A minibinder for TsaE, mutation by mutation

The target is the tRNA threonylcarbamoyladenosine biosynthesis protein TsaE, from Bacteria candidate phyla.

Target sequence: MTRKIISKNSKATQKLATQLAKNLLKAKTYELKSRIMGLTGDLGAGKTTFVQGFLRALGIKGRITSPTFLIFKPYKIKVRGLKFEFQGSTVYHVDCYRLHKPSNITKLGFKKILKNPENIILIEWAEKIKKILPKNTIWIKFFHGKKENERVIEIK

Starting binder sequence: MNKDEYDKIDLVLILGSFLFYLKLLREEGIYIEEEKEYIEEVSDEQKDQIKEGLELLDKLFETGKGEKFGIDPEAKKIVKKLVEEYLKKNQ

This is the structural model for those sequences.
Amino acid sequence: MTRKIISKNSKATQKLATQLAKNLLKAKTYELKSRIMGLTGDLGAGKTTFVQGFLRALGIKGRITSPTFLIFKPYKIKVRGLKFEFQGSTVYHVDCYRLHKPSNITKLGFKKILKNPENIILIEWAEKIKKILPKNTIWIKFFHGKKENERVIEIK
Amino acid sequence: MNKDEYDKIDLVLILGSFLFYLKLLREEGIYIEEEKEYIEEVSDEQKDQIKEGLELLDKLFETGKGEKFGIDPEAKKIVKKLVEEYLKKNQ
């Protein structure tokens, strides 16, 4: 069932992302439907803002930008008191904007990254690789709202 | 640029992403005994495609189009160094 959330500004978008990250950390691995989130929406619609809030909730600090020169950037989860099954887990911030041919992303071992249940994967422009993503991928769609800083965020 | 040329650049960037991952693991103090546990072996055809992709990436920056493609000059330098070192080691 699709949830629709109206976010008034970037801080609200980051707070939503923080809540989703905390919910993921509370779930047992065998109870998770997916740790793969496909982020879609136009440039400036809030995808990277969402990723910043999500990664910071996982204890990742410093400058968080889209991996413009790489297809993906890995991060180690660093949350104090985290359950043992998440300690040492890798979060991948993926940006498919660059990919000319979507099937190229499967080359050189990316499928192993997708199949590893310990990985958390956030994919900007994920519609470009929809065919290779698991059916249970969580889709998060970002739209501009009525006001300048407002976003409409749909979660499936 | 044509479809095949973009495919070669994609391959360079994908390989670069994996090599950057290995670099971060080493910076975290993780010993990597065999890189093939993290990167699938690159075929001879793929090595040729990667070499050509590096040349195409250089050409993009020479013509000023690299930044419009979303690849900044510092990132290009890092990827190029990592990929060239990989190709030399795995000849």

All structures here are computed, and every effect comes from comparing predicted interfaces rather than from measurement.

The first step assesses a binder carrying Tyr6Phe, Asp10Asn, Leu13Pro and Ile39Glu; it is predicted to bind far less strongly than the starting design, which remains the reference. In the reference's first helix, Asp10 hydrogen-bonds to the target's Asn104 and to the backbone of His100 and Lys101, while Leu13 rests on target Ile71. The variant cannot be placed reliably, so its contacts are unknown. Proline may distort the helix, although its effect cannot be separated from the others.

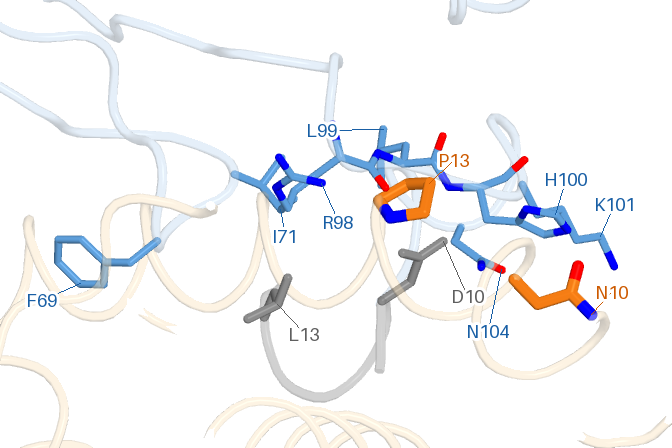
Asp10Asn and Leu13Pro overlaid on the reference pose near target Ile71, His100 and Asn104, with old side chains gray, new ones orange and target residues blue. These views use one predicted model apiece and draw its polar contacts as dashes; the text follows the consensus of the predictions, so the two can differ.

The next change is Asp7Asn, Phe18Val, Leu25Tyr and Glu28Pro, and the binder's predicted hold is much looser. All lie in the first helix, where Phe18 had nestled against target Phe72, Leu108, Gly109 and Ile113. No trustworthy arrangement emerges for the variant. Valine is probably too small to cover that greasy patch, and proline may add strain to the helix.

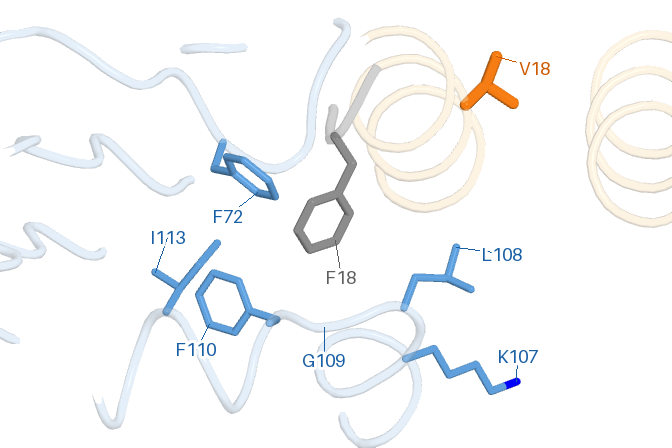
Phe18Val overlaid on the reference pose, among target Phe72, Leu108 and Ile113.

If you make Lys3Glu, Phe18Tyr, Tyr21Asn and Ala75Asp, predicted binding goes up sharply. Binder Tyr18 keeps a ring against target Phe72 and Leu108 and adds hydrogen bonds to the backbone of Leu108 and Phe110. Binder Asn21 touches target Pro74, as the tyrosine did, but also bonds to the backbone of Phe72. In the fifth helix, Asp75 exchanges alanine's contact with target Phe69 for packing against Pro67 and Thr68 and hydrogen bonds to Thr68. Binder Glu3 bonds to target His100, which lysine only grazed.

Target loops often leave backbone groups without partners, and satisfying these plausibly explains much of the gain, though no single mutation can be credited. This variant becomes the reference.

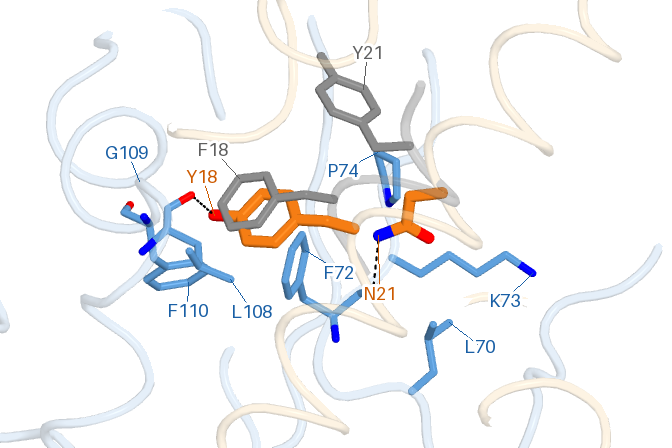
Phe18Tyr and Tyr21Asn beside target Phe72, Pro74, Leu108 and Phe110.

With Ile30Glu, Tyr38Leu and Gln46Asn, the modelled interaction benefits. Glu30, in a binder loop, retains isoleucine's contact with target Lys76 and adds a salt bridge to Lys78. In the second helix, Tyr38 had scarcely reached target Pro74, whereas Leu38 settles against Gly109 and Ile113, a suitably nonpolar surface. Asn46 in the third helix closes up to target Leu108. The binder's unchanged Glu34 and Glu35 also gain hydrogen bonds, to target Asn116 and Tyr92 respectively, suggesting a better seated second helix. These mutations are carried forward in the new reference.

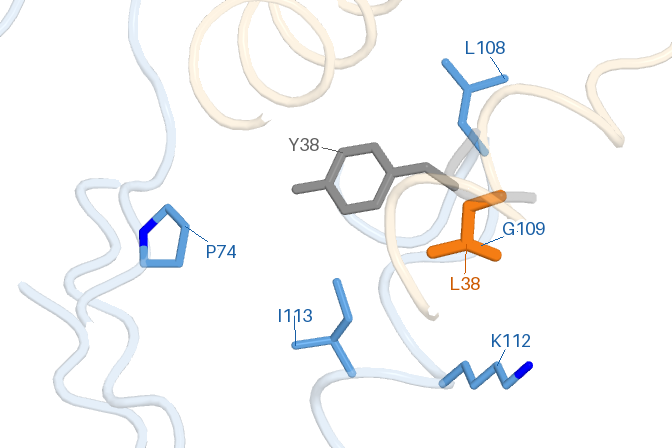
Tyr38Leu with target Pro74, Gly109 and Ile113.

Binding is next assessed for Asp7Ala, Phe20Ile, Glu35Val and Asp72Asn; the variant is expected to bind far less strongly than the reference. Binder Phe20 had spanned target Pro67, Phe69 and Leu70, but isoleucine reaches only Leu70. The other mutations give up hydrogen bonds to target Asn104, Tyr92 and Thr68. Some new contacts form along the first helix, apparently without making up for such widespread losses.

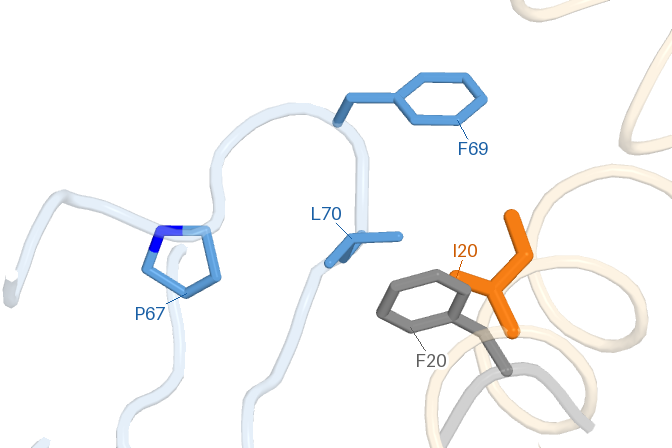
Phe20Ile beside target Pro67, Phe69 and Leu70.

The change to Glu3Gln, Tyr18Phe and Asn21Gly leaves the computed hold much looser. Without its hydroxyl, binder residue 18 still meets target Phe72 and Ile113 but no longer bonds to the backbone of Leu108 and Phe110. Glycine at 21 forfeits the bond to the target's Phe72 backbone, while residue 3 is marginal both before and after. The result supports the idea that these bonds to backbone matter, though glycine may also destabilize the helix.

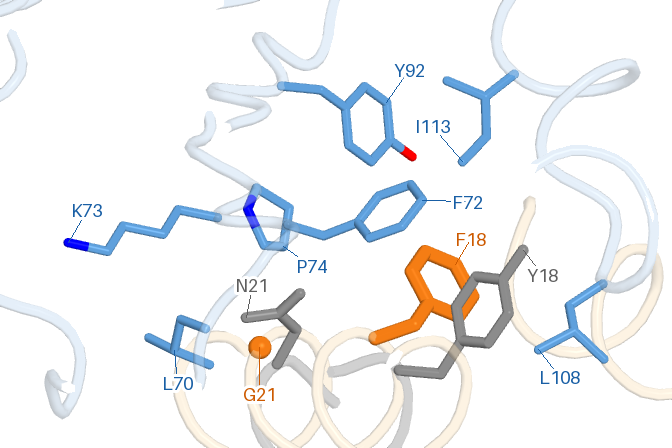
Tyr18Phe and Asn21Gly near target Phe72, Pro74, Leu108 and Ile113.

If you introduce Tyr6Glu, Ser17Val, Glu30Ile and Asp75Ile, predicted binding goes down steeply. In the reference, binder Ser17 bonds to the backbone of target Ile71, Glu30 pairs with target Lys78, and Asp75 bonds to target Thr68. The variant's position is uncertain, but hydrocarbon side chains can supply none of these polar links, which is a likely reason for the drop.

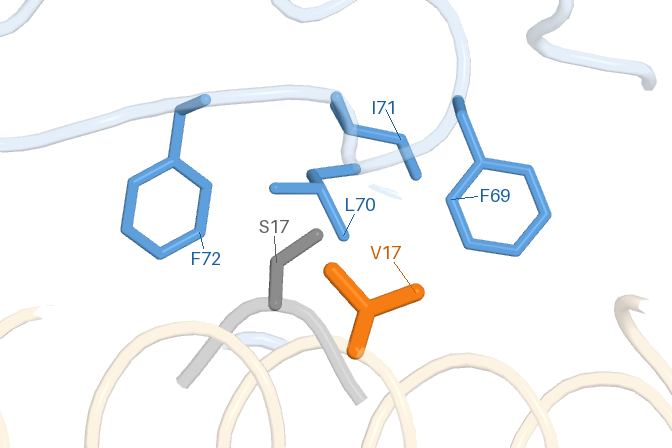
Ser17Val beside target Leu70, Ile71 and Phe72.

The predicted interaction between the target and the Glu35Asp, Glu37Asp and Leu38Gln variant suffers greatly. On the binder's second helix, the shorter Asp35 leaves target Tyr92 for a salt bridge with Lys76. Gln38 takes over the bond to Tyr92 and stays on target Ile113 but leaves Gly109. Elsewhere, binder Tyr18 and Glu34 lose their bonds to target Leu108 and Asn116, respectively. The new polar pairings seem to come at the expense of a better overall fit.

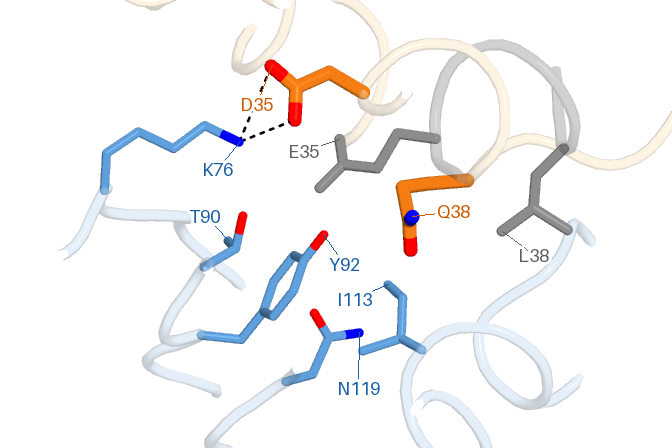
Leu38Gln and Glu35Asp near target Lys76, Tyr92 and Ile113, with the old binder overlaid on the new pose.

The following step tests Leu13Gly, Glu34Gln and Val42Leu; modelled binding is far weaker than the reference's. Gly13 has no side chain to lay against target Ile71, and Gln34 lets go of target Asn116, while Leu42 preserves the contact with target Leu108. The binder shifts, and its Asp10 gains a salt bridge to target Arg98 but loses bonds to Lys101 and Asn104. Leu13 may therefore help hold the first helix in register.

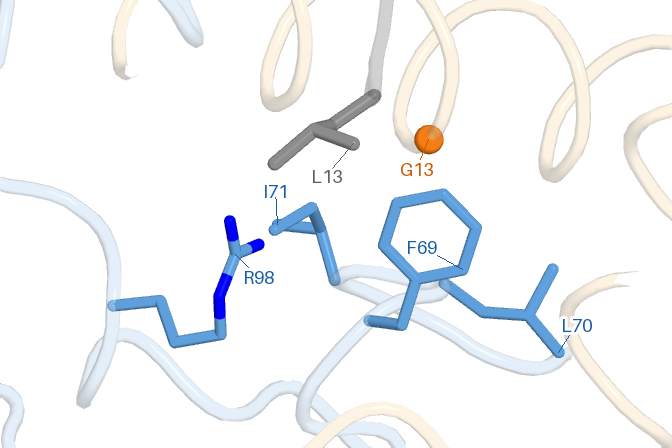
Leu13Gly with target Phe69, Leu70, Ile71 and Arg98.

When the change is Glu3Ser, Phe20Tyr, Asn21Phe and Glu35Val, the expected hold is much looser. Phenylalanine cannot reproduce the hydrogen bond from binder Asn21 to the target's Phe72 backbone, nor valine the one from Glu35 to target Tyr92. These are plausible causes only, since the variant has no dependable placement.

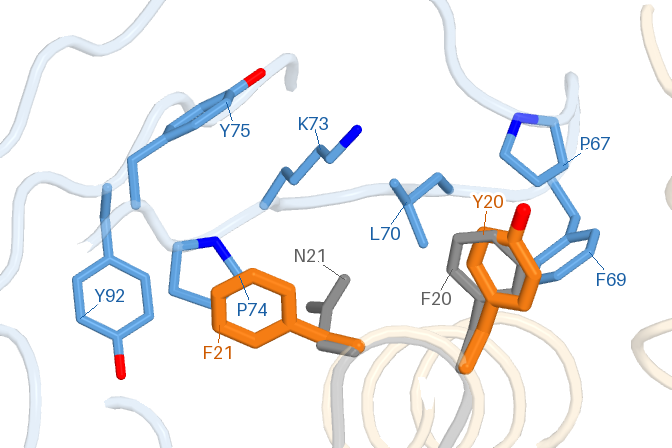
Asn21Phe and Phe20Tyr overlaid on the reference pose near target Phe69, Leu70 and Pro74.

If you make Glu3Gln, Leu15Glu, Gly16Ile and Tyr18Leu, computed binding falls a long way. Binder residues 3, 15 and 16 had only brushed the target, whereas Tyr18 sat among target Phe72, Leu108, Phe110 and Ile113. Losing both its ring and its hydroxyl is an obvious suspect, but the complex is too uncertain to confirm this, and the other mutations could disturb the binder's own fold.

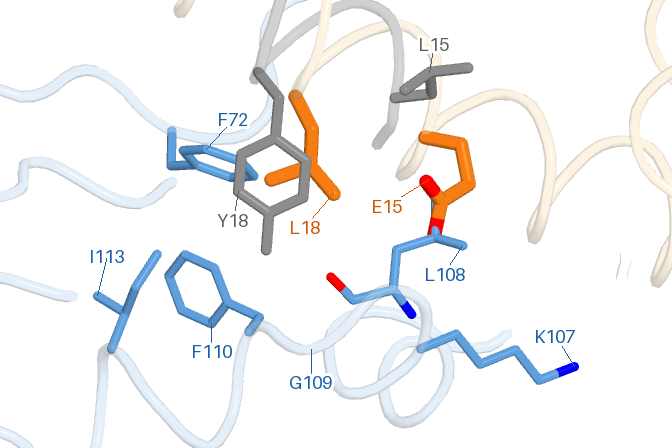
Tyr18Leu and Leu15Glu overlaid on the reference pose near target Phe72, Leu108 and Phe110.

With Asn21Gln, Leu24Glu and Ile32Trp, the modelled interaction suffers badly. Binder Gln21 lies against target Lys73 and Pro74 but misses the backbone of Phe72, suggesting that the amide needs asparagine's shorter reach. In the binder loop, Trp32 loses isoleucine's contact with Pro74 despite its greater size, and Glu24 in the first helix finds no lasting partner. The bonds from binder Glu34 and Glu35 also disappear.

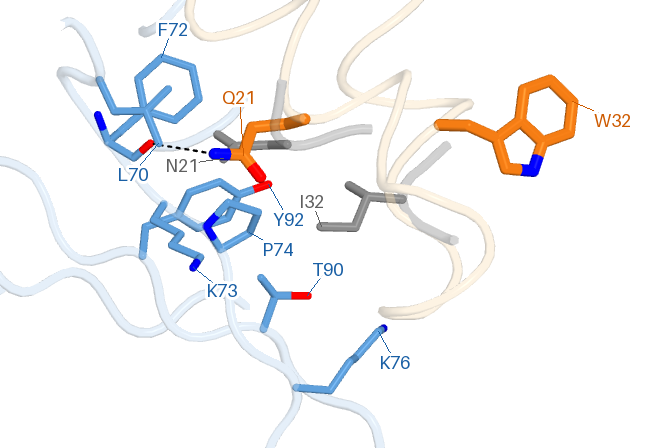
Asn21Gln and Ile32Trp near target Phe72, Lys73 and Pro74.

Binding is then assessed for Leu15Lys, Glu34Pro, Glu35Gln and Asp75Glu; the variant is predicted to bind much less strongly than the reference. Binder Glu34, Glu35 and Asp75 had bonded to target Asn116, Tyr92 and Thr68, respectively. Proline cannot offer the first of these bonds, and a longer acid may overshoot the last, but there is no reliable structure to show it.

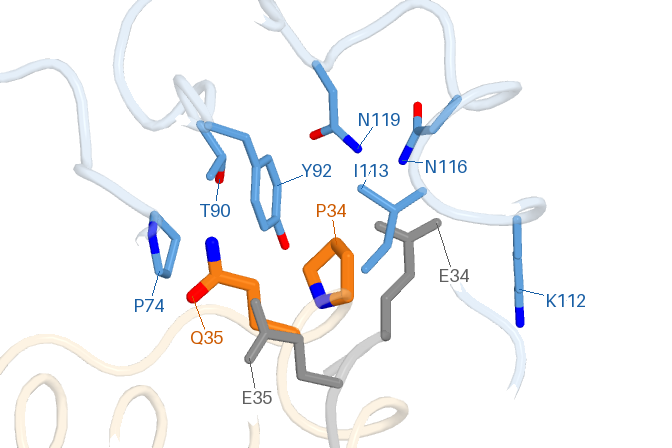
Glu35Gln and Glu34Pro overlaid on the reference pose near target Tyr92 and Asn116.

Another change combines Leu13Glu, Phe20Leu, Glu34Arg and Asp75Glu, and the predicted hold is far looser. It puts a charge where binder Leu13 met the nonpolar target Ile71, removes the ring that covered target Pro67, Phe69 and Leu70, and again lengthens the acid facing target Thr68. Any of these could contribute, as could the reversed charge at 34; how the variant sits is unresolved.

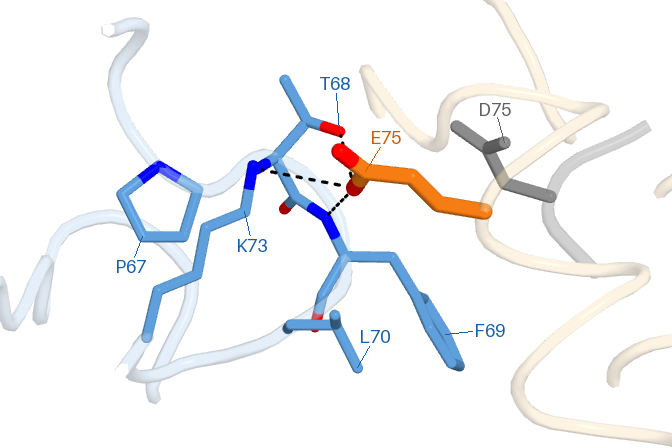
Asp75Glu beside target Pro67, Thr68 and Phe69.

If you introduce Ser17Val, Phe20Ile, Glu30Asp and Gly70Asp, expected binding goes down sharply. Valine lacks the hydroxyl with which binder Ser17 engages the target's Ile71 backbone, and both valine and isoleucine branch close to the main chain, which can crowd a helix. Binder Gly70 had bonded through its backbone to target Arg98, perhaps in a loop shape that favors glycine. Without a credible placement, these remain inferences.

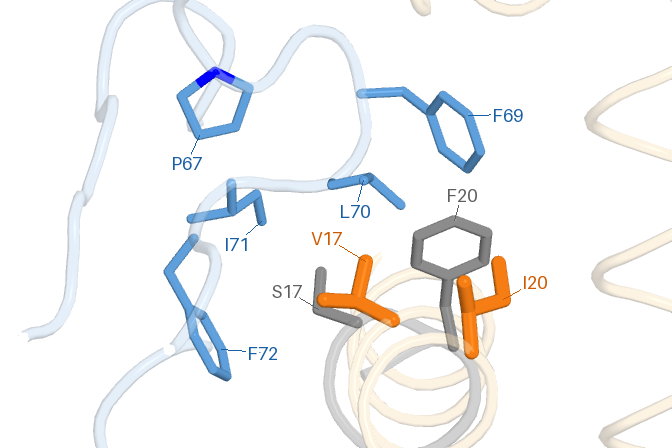
Ser17Val and Phe20Ile near target Pro67, Phe69, Ile71 and Phe72.

The computed interaction between the target and the Tyr6Lys, Asp10Asn and Leu82Glu variant suffers heavily. Binder Tyr6 had leaned on target His100, with Asp10 bonded to the same loop, while Leu82 hardly met the target. As in the earlier variant containing Asp10Asn, no clear binding arrangement is found. A carboxylate may suit this loop's backbone better than a neutral amide, but both variants also alter Tyr6.

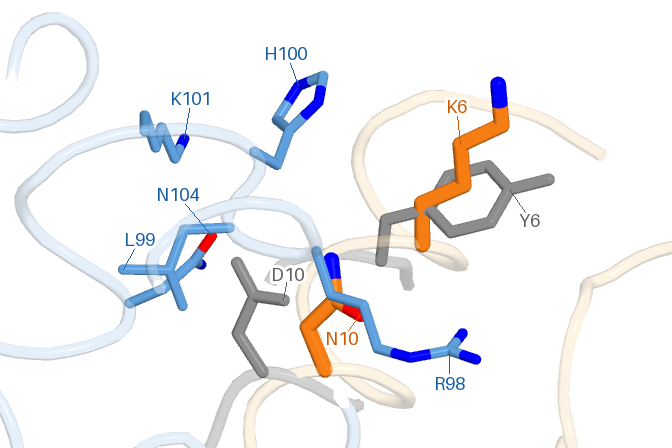
Asp10Asn and Tyr6Lys near target His100, Lys101 and Asn104.

The next step assesses Tyr6Gln, Phe20Tyr and Leu38Ser; the variant is predicted to bind far less strongly than the reference. Binder Gln6 stays on target His100 and even adds a hydrogen bond. Tyr20, however, keeps only target Leu70, and the small Ser38 gives up target Gly109 and Ile113. Binder Glu35 also parts from target Tyr92. Lost nonpolar packing probably outweighs the added bond.

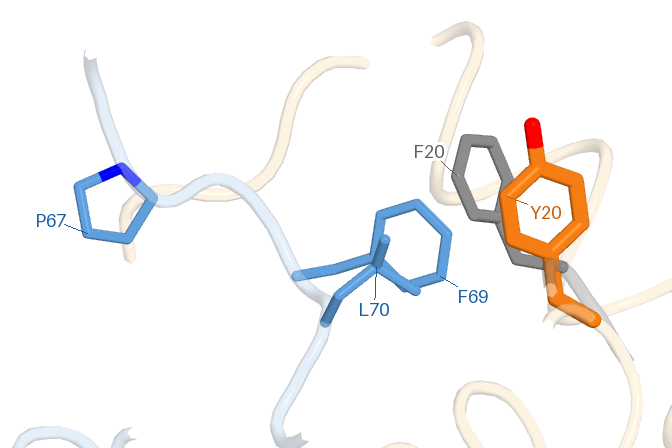
Phe20Tyr beside target Pro67, Phe69 and Leu70.

The best design overall is the reference established in the fourth step, carrying Lys3Glu, Phe18Tyr, Tyr21Asn, Ile30Glu, Tyr38Leu, Gln46Asn and Ala75Asp. Its interface is modelled with confidence, and its predicted binding is far better than the starting design's.

Final binder sequence: MNEDEYDKIDLVLILGSYLFNLKLLREEGEYIEEEKELIEEVSDENKDQIKEGLELLDKLFETGKGEKFGIDPEDKKIVKKLVEEYLKKNQ

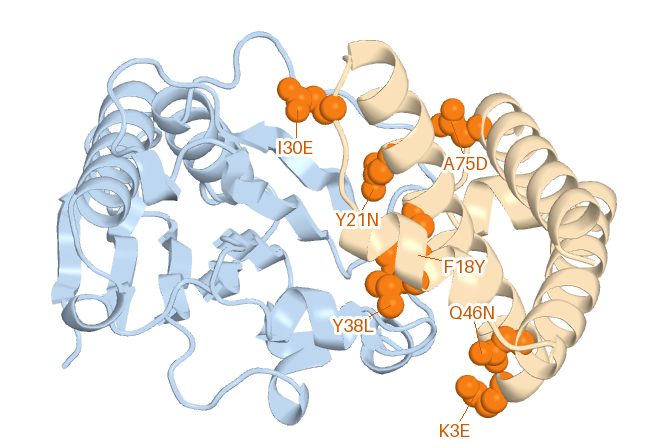
The whole final complex, with the target pale blue, the binder pale orange and side chains that differ from the start as orange spheres.

The predictions favor a binder whose first helix combines nonpolar packing with hydrogen bonds to the target's backbone. Binder Asp10 serves the target loop at His100 and Lys101, while short polar side chains, Ser17 and Asn21, meet the backbone of target Ile71 and Phe72. Binder Tyr18 offers both a ring and a hydroxyl to the patch around target Leu108 and Phe110. Hydrophobic residues complete this face, with Leu11 and Ile14 on target Leu108, Leu13 on target Ile71, and Phe20 across target Pro67, Phe69 and Leu70.

Around that helix, the favored binder has leucine at 38 against target Ile113, and acidic side chains at 30, 34, 35 and 75 facing target Lys78, Asn116, Tyr92 and Thr68, respectively. The predictions argue against introducing proline or glycine into the first helix, replacing the rings at 18 and 20, making 13 or 38 polar, or altering the reach of side chains that already form hydrogen bonds. Because mutations were always made in groups, each of these preferences is an inference from combined effects.